# Fitting an antibody to the charged and greasy surface of IF-1

A small, highly charged protein poses a chemical problem for a binder. Its polar groups are already well served by water, so burying them is costly unless the binder supplies suitable partners, while its nonpolar groups lie scattered among them. Our example is translation initiation factor IF-1 from the Patescibacteria group, and the binder is an antibody Fv.

Target sequence: MSDQKQKEDGTIIDALPDTKFKVKLNDGREILAYLAGKMRINYIKVMIGDKVTLELSPDGTKGRIIFRK

Starting Fv: VH: QVQLQQSGPGLVKPSQTLSLTCGISGDSITSIDSEWNWLRQSPSRGLEWLGRTYYSYKWYNDYAVSMKSRITINPDTSRNQFSLQLNSVTPEDTAVYYCARLYLLDEENLVWAFDVWGRGTLVTVSS VL: QSVLTQPPSASGTPGQRVTISCSGSSSISNIRYVNWYQQVPGKPPKLLIYYNSKRPSGVSDRFSGSKSGTSASLAISGLQSEDEADYYCEAYDRSLRAYVFGGGTKLTVL

Predicted structure:
Amino acid sequence: MSDQKQKEDGTIIDALPDTKFKVKLNDGREILAYLAGKMRINYIKVMIGDKVTLELSPDGTKGRIIFRK
Amino acid sequence: QVQLQQSGPGLVKPSQTLSLTCGISGDSITSIDSEWNWLRQSPSRGLEWLGRTYYSYKWYNDYAVSMKSRITINPDTSRNQFSLQLNSVTPEDTAVYYCARLYLLDEENLVWAFDVWGRGTLVTVSS
Amino acid sequence: QSVLTQPPSASGTPGQRVTISCSGSSSISNIRYVNWYQQVPGKPPKLLIYYNSKRPSGVSDRFSGSKSGTSASLAISGLQSEDEADYYCEAYDRSLRAYVFGGGTKLTVL
């Protein structure tokens, strides 16, 4: 496929306005993460401490939370 | 409606520090959807990304590996601007320097592009 | 030595269609997407196409883009004299940890 997104697991460590979060990846990086639109539409809540799966930007500095474990 | 205003001297002597400033209007330097970049363009090297500063819970910098030992990019939130300092310049650093915003154009696919550019500043390194 | 290779020049006559290629080297196998910029002489680059094929607001639908594997293409239909400019492709290179630009293509409208 022409658009292959890197996926990583992490833990939510802070919540920010507008459904944004600070996520600590398994390699220790802390990144800004956005809650995916499908999760917002379905009222899926995430909280500090939750384990999540993210799709990463090309440079790996941003993420989109696509799944709560 | 977002605009970037560059300023700084156009002539720098070898071994000195190149220093440029980019002012931002129509956006905030702390916007989480925006990253603040310096690039340059010369006939021999083409368009070349130098580095960026951006706010994501705290301030971050990323620099091109080739520039890392000589470059500093600093935000100034009180003036809504960011700077470039390039130390120990040589004539090979002669170029048109640009500031540019790297912007999140598609949140669903995490697509970023340089959507706003400054006018450019020709910097000549010569004795 | 550019990671993204473009032809140095391209040409066409008014009304024709021109394509400009952008090829990644063998070392840049994981390009997620390509962006394109137009640079009129004496001006900064201007974003023309993002995410391989999408146009920002204010860009004519005469400009289109595509990507297949590590190769991308910009097409300009209905060529006009104002299209005479340099065109650059751009992508993020994960191995270099840098945004990289093609060498540019000078388009001449004959």

HC and LC denote the antibody's heavy and light chains, each numbered sequentially rather than by an antibody scheme. The site spans target strand residues such as L16, K22, L32 and Y34, the loop from S57 to K62, and the N-terminal tail. At the start, HC R52 forms a salt bridge with target D59, and HC E35 forms one with target K62.

All structures and binding outcomes here are computed predictions, with no experimental measurements behind them. Each mutant carries one substitution and is compared with the parent sequence, meaning the best design up to that point.

## 1. HC Y57R

The HC Y57R mutant shows reduced predicted binding. In the parent, this CDR-H2 tyrosine lies against target L16, F21, K22 and L32 and hydrogen-bonds to the F21 backbone. With arginine, no reliable complex emerges, so the new contacts are unknown. A flexible cation is plausibly a poor replacement for a ring among leucines and beside a lysine.

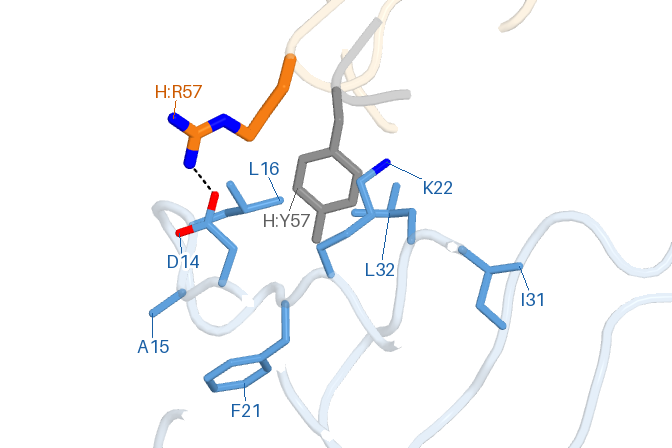
HC Y57R near target L16, F21, K22 and L32, with the old side chain in gray, the new one in orange and target residues in blue. These views use one predicted model apiece and draw its polar contacts as dashes; only those that persist from model to model count as bonds in the text.

## 2. HC Y57F

Computed against the parent sequence, HC Y57F is positive for binding. Removing the hydroxyl gives up the hydrogen bond to target F21, but the ring keeps target L16, K22 and L32 and now reaches I31. Elsewhere, LC R32 gains a hydrogen bond to the target L56 backbone, while LC Y51 loses one to target D3. The patch appears to suit a purely nonpolar ring, and this mutant becomes the parent.

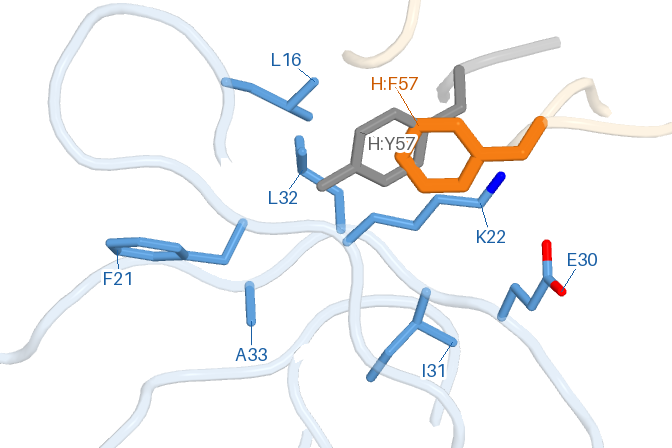
HC Y57F beside target L16, F21, K22, I31 and L32.

## 3. LC I28L

Given LC I28L, predicted binding stays level. Neither isomer makes a lasting target contact from this CDR-L1 position. New contacts appear between CDR-H2 and target R29, including a hydrogen bond from HC Y54 and a like-charge approach by HC R52, but they bring no net benefit. The parent is kept.

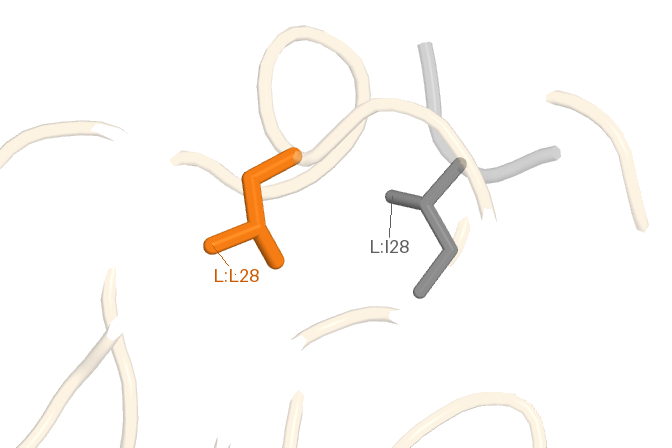
LC I28L, with the old binder superimposed on the new pose and no target residue close enough to draw.

## 4. HC F57Q

For HC F57Q, the predicted result is a large loss relative to the parent sequence. The phenylalanine covers target L16, K22, I31 and L32, whereas the glutamine mutant yields no trustworthy binding arrangement. An amide offers much less nonpolar surface and needs hydrogen-bond partners, which leucine and isoleucine side chains cannot provide. That mismatch probably accounts for the loss.

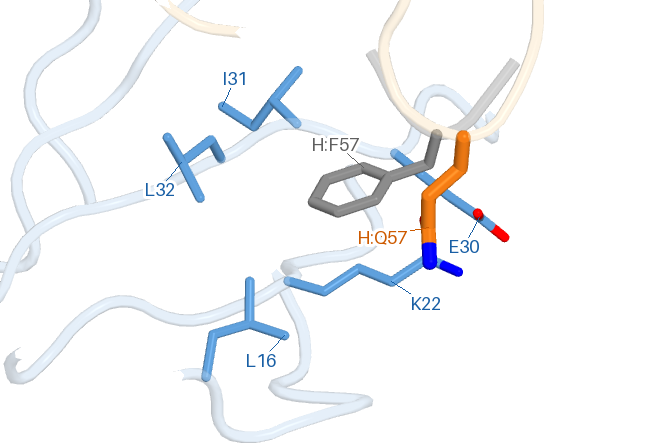
HC F57Q, superimposed on the parent's pose, with target L16, K22, I31 and L32.

## 5. HC L110Y

The HC L110Y mutant is predicted to bind far more loosely than the parent sequence. This CDR-H3 leucine nestles among target Y34, L56, S57, K62, G63 and R64. The tyrosine mutant cannot be placed on the target with confidence. One reasonable inference is that a long, rigid ring fits badly where a compact, branched side chain sits close to the target backbone.

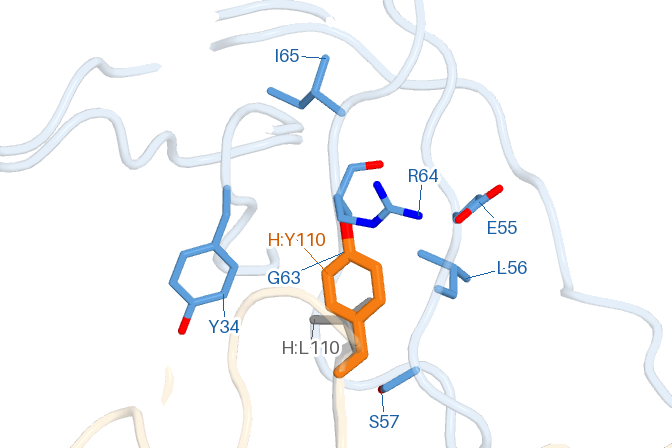
HC L110Y, superimposed on the parent's pose, with target Y34, L56, S57, G63 and R64.

## 6. HC W112Q

For HC W112Q, we expect binding to be much stronger than the parent's. The CDR-H3 tryptophan rests against target K62. Glutamine instead hydrogen-bonds to target T61, and HC L104 takes up contact with K62. A smaller, polar side chain seems better suited to this polar loop than a bulky indole, although this mutant alone cannot separate relief of crowding from the new bond. It becomes the parent.

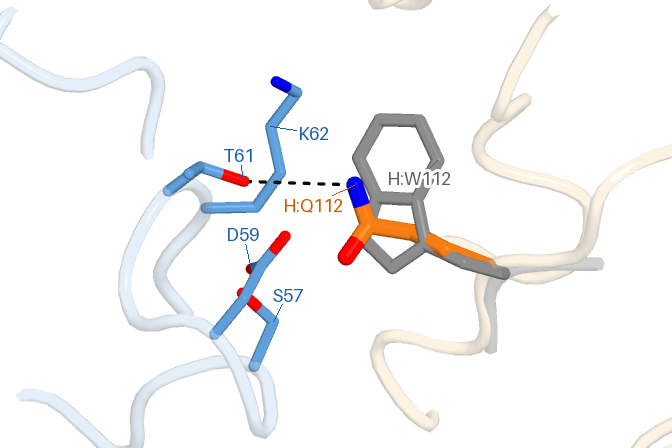
HC W112Q beside target S57, D59, T61 and K62.

## 7. HC F57Y

The HC F57Y mutant shows sharply reduced predicted binding. Phenylalanine now contacts target L16, K22, E30, I31 and L32, but the restored tyrosine holds only L16 and K22, without its original hydrogen bond to F21. The HC I32 backbone bond to target K62 and the LC R94 contact with target Q6 also disappear. Accommodating the hydroxyl may pull the ring away from the nonpolar patch.

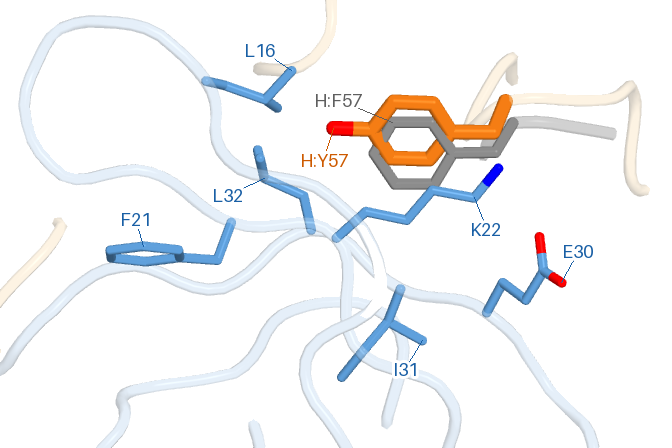
HC F57Y with target L16, K22, E30, I31 and L32.

## 8. HC Q112N

Computed against the parent sequence, HC Q112N is flat for binding. Asparagine is one methylene shorter, loses the hydrogen bond to target T61, and only grazes D59 and T61. That bond therefore looks dispensable, and the gain in mutant 6 more likely comes from replacing the tryptophan with something smaller and polar. Glutamine stays.

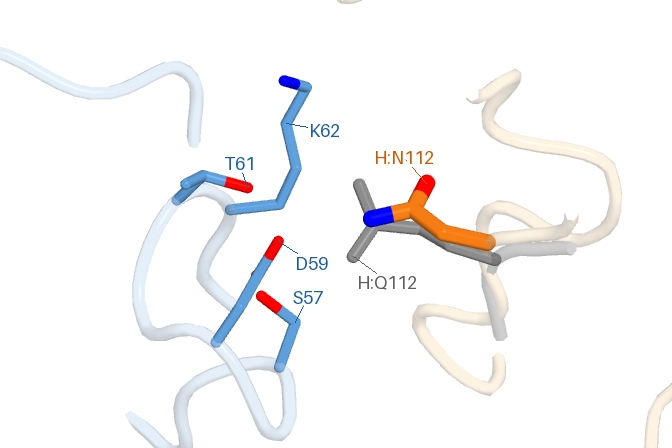
HC Q112N near target D59 and T61.

## 9. HC F57N

Given HC F57N, predicted binding drops steeply. The antibody shifts, and asparagine ends up against target F67, hydrogen-bonded to the R68 backbone, instead of on the patch around L16 and L32. HC D33 and HC L104 lose target Y34, and HC I32 loses its backbone bond to target K62. The ring apparently helps hold the whole interface in register, which a small amide cannot do.

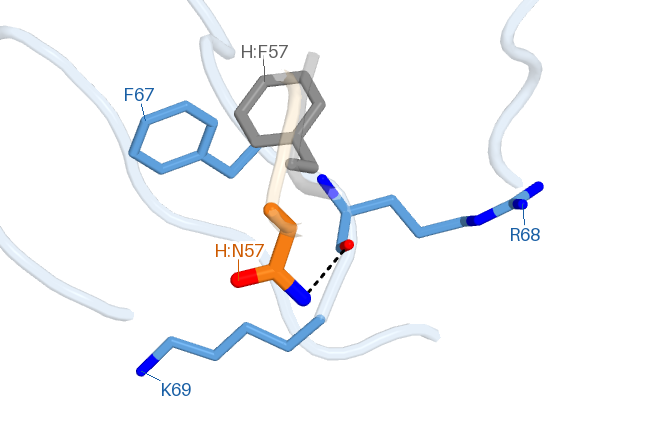
HC F57N, with the old binder superimposed on the new pose, near target F67, R68 and K69.

## 10. HC L110Y

For HC L110Y, now on the parent carrying HC Q112, the predicted result is a loss. This time the contacts can be read. Tyrosine keeps target S57, G63 and R64 and hydrogen-bonds to the R64 backbone, but gives up leucine's contacts with L56 and K62. The HC D33 bond to target Y34 and the LC R94 contact with target Q6 also go. The penalty is milder than in mutant 5, but the added hydrogen bond does not seem to compensate for a poorer fit.

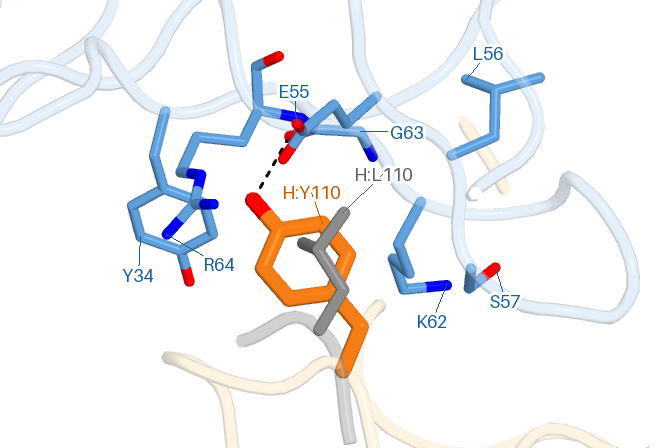
HC L110Y among target L56, S57, K62, G63 and R64.

## 11. HC F57G

The HC F57G mutant is predicted to bind far more loosely than the parent sequence. Glycine has no side chain to cover target L16, I31 and L32, and the antibody adopts a different pose in which this position merely brushes target F67 and R68. Since glycine adds no polar side chain, the result suggests that losing the ring is costly in itself, though greater loop flexibility may contribute.

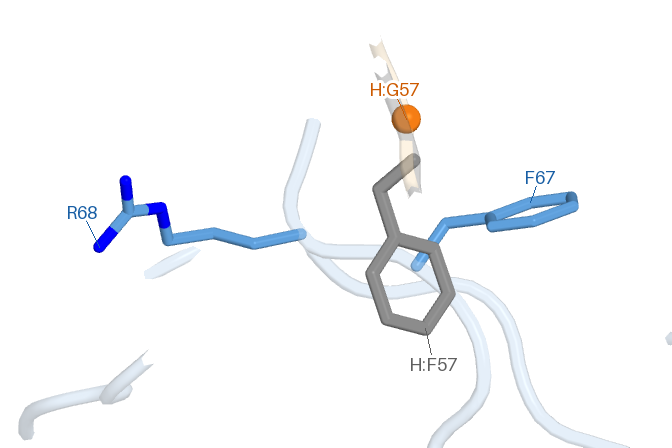
HC F57G, with the old binder superimposed on the new pose, near target F67 and R68.

## 12. LC R94K

For LC R94K, we expect binding on par with the parent's. The CDR-L3 arginine leans against target Q6, and lysine hydrogen-bonds to the same residue. Both are long and positively charged, and they appear interchangeable beside the target's tail. Arginine is retained.

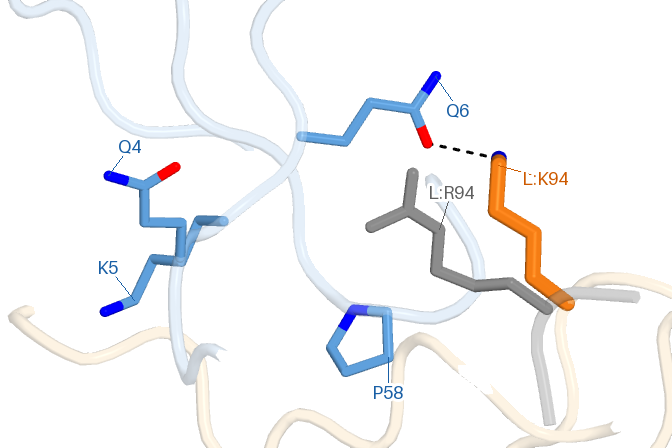
LC R94K near target Q4, K5, Q6 and P58.

## 13. HC N61D

The HC N61D mutant shows essentially unchanged predicted binding. The CDR-H2 asparagine has no persistent partner on the target, and aspartate makes only glancing contact with target R29. The charges are complementary, but no salt bridge forms, and water probably screens much of the attraction. The parent stands.

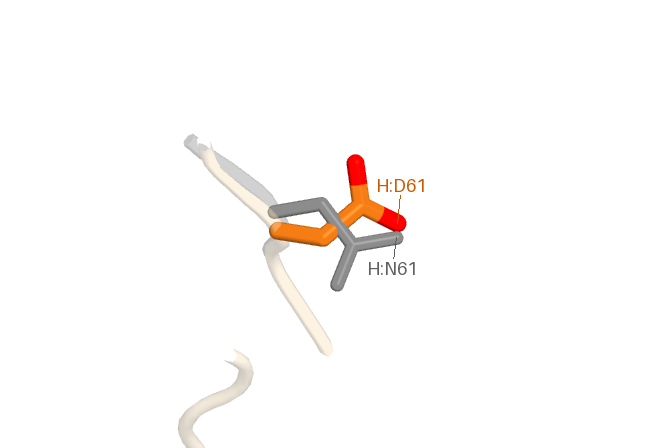
HC N61D, with no target residue close enough to draw.

## 14. LC N30H

Computed against the parent sequence, LC N30H is flat for binding. Asparagine in CDR-L1 only skims target Q4, while histidine lies against it and forms a hydrogen bond. Such a bond on a presumably mobile tail may do little more than replace one to water. The substitution is not carried forward.

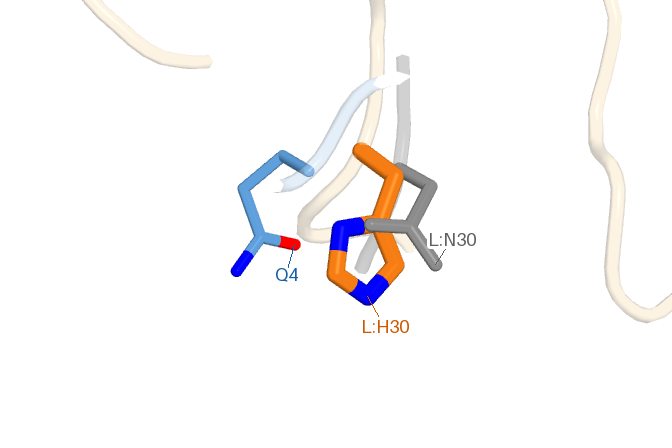
LC N30H beside target Q4.

## 15. HC I32L

Given HC I32L, predicted binding rises. Both isomers at this CDR-H1 position touch target L32 and make a backbone hydrogen bond to target K62, so the contacts do not explain the gain. Moving the branch one carbon farther from the backbone might ease the local fit, but that is conjecture. This mutant becomes the parent.

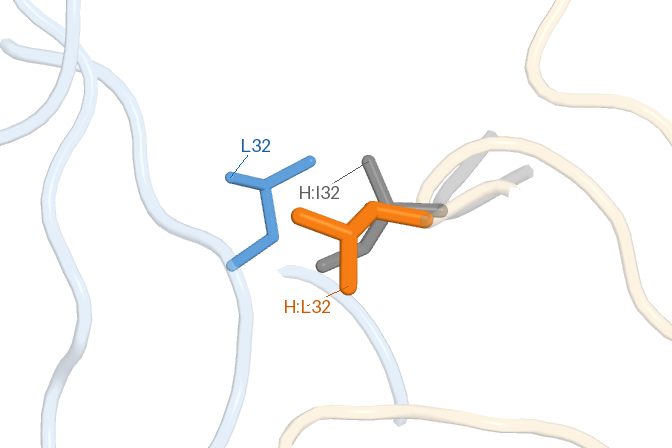
HC I32L beside target L32.

## 16. LC S29N

For LC S29N, the predicted result is parity with the parent sequence. The CDR-L1 serine makes fleeting contact with target M1 and S2, and asparagine does so with S2 alone. Exchanging small polar groups at the rim probably leaves both mostly in water. Serine remains.

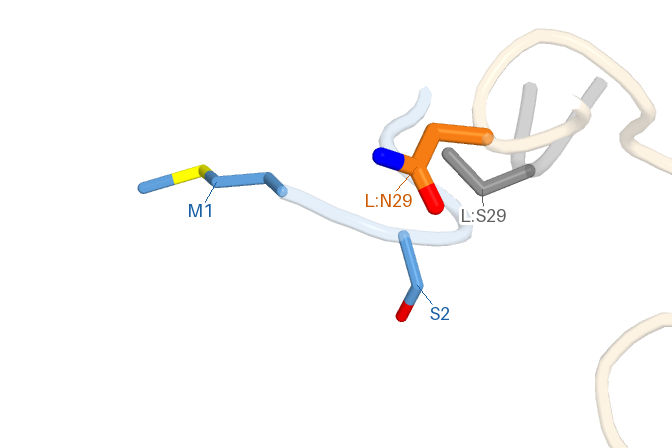
LC S29N near target M1 and S2.

## 17. HC S56L

The HC S56L mutant is predicted to bind far more loosely than the parent sequence. This CDR-H2 serine hydrogen-bonds to the target E30 backbone, whereas leucine has no hydroxyl and contacts target T61 instead. HC L32 loses its backbone bond to target K62, HC E35 loses contact with T61, and HC Y60 leaves target R29. A new salt bridge from HC D33 to target K20 does not rescue the mutant. Both the missing hydroxyl and the added bulk may be responsible.

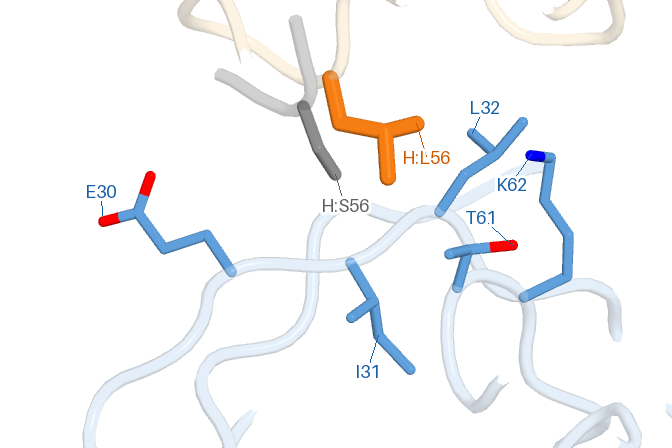
HC S56L with target E30, I31, L32, T61 and K62.

## 18. LC S29Y

For LC S29Y, we expect binding on par with the parent's. Tyrosine gives up serine's faint contacts with target M1 and S2 and finds no stable partner, while LC R94 gains a hydrogen bond to target Q6. As with asparagine, the position appears tolerant because it is peripheral. The parent is kept.

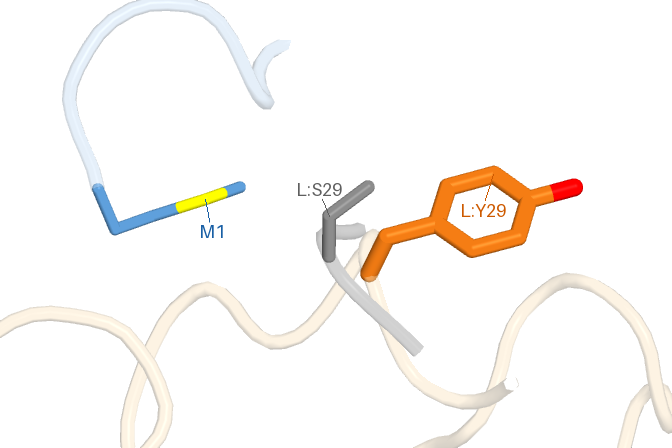
LC S29Y near target M1.

## The resulting design

The best design is mutant 15, which combines HC Y57F, HC W112Q and HC I32L. It is predicted to bind far better than the starting Fv, and its interface is modelled with confidence.

Final Fv: VH: QVQLQQSGPGLVKPSQTLSLTCGISGDSITSLDSEWNWLRQSPSRGLEWLGRTYYSFKWYNDYAVSMKSRITINPDTSRNQFSLQLNSVTPEDTAVYYCARLYLLDEENLVQAFDVWGRGTLVTVSS VL: QSVLTQPPSASGTPGQRVTISCSGSSSISNIRYVNWYQQVPGKPPKLLIYYNSKRPSGVSDRFSGSKSGTSASLAISGLQSEDEADYYCEAYDRSLRAYVFGGGTKLTVL

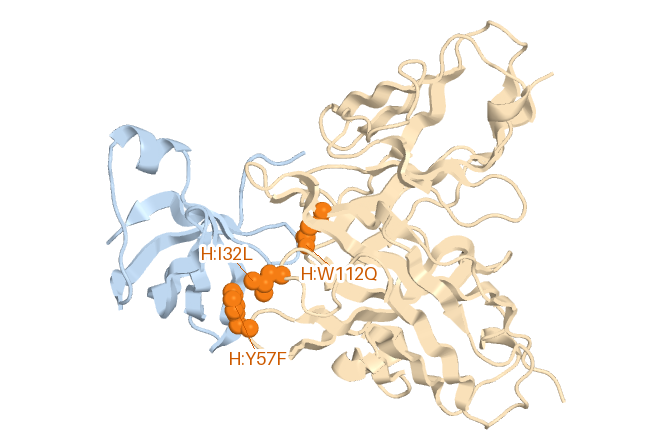
The whole final complex, with the target in pale blue, the binder in pale orange and the side chains changed by HC I32L, Y57F and W112Q as orange spheres.

## What this target wants from a binder

The predictions favor a nonpolar aromatic ring at HC 57, covering target L16, I31 and L32 alongside K22. Phenylalanine outperforms tyrosine, arginine, both amides and glycine. Next door, HC 56 favors serine, small and able to hydrogen-bond to the target E30 backbone, over leucine. At HC 32, leucine is preferred to isoleucine against target L32, for reasons the contacts leave open.

Around the target segment from L56 to R64, the predictions favor moderate size: leucine rather than tyrosine at HC 110, and glutamine or asparagine rather than tryptophan at HC 112. The final model also pairs HC R52 with target D59, HC E35 with target K62 and HC E107 with target K20, and sets LC Y33, Y92 and Y99 around target P58 and D59. These contacts are not tested by substitution, so their individual worth is unknown.

The changes to avoid are polar groups or a missing ring at HC 57, and extra bulk at HC 56, 110 or 112. The substitutions at LC 28, 29, 30 and 94 and at HC 61 make little predicted difference, even when they add a hydrogen bond. Overall, the predictions favor a well-fitted heavy-chain core over extra polar contacts at the rim.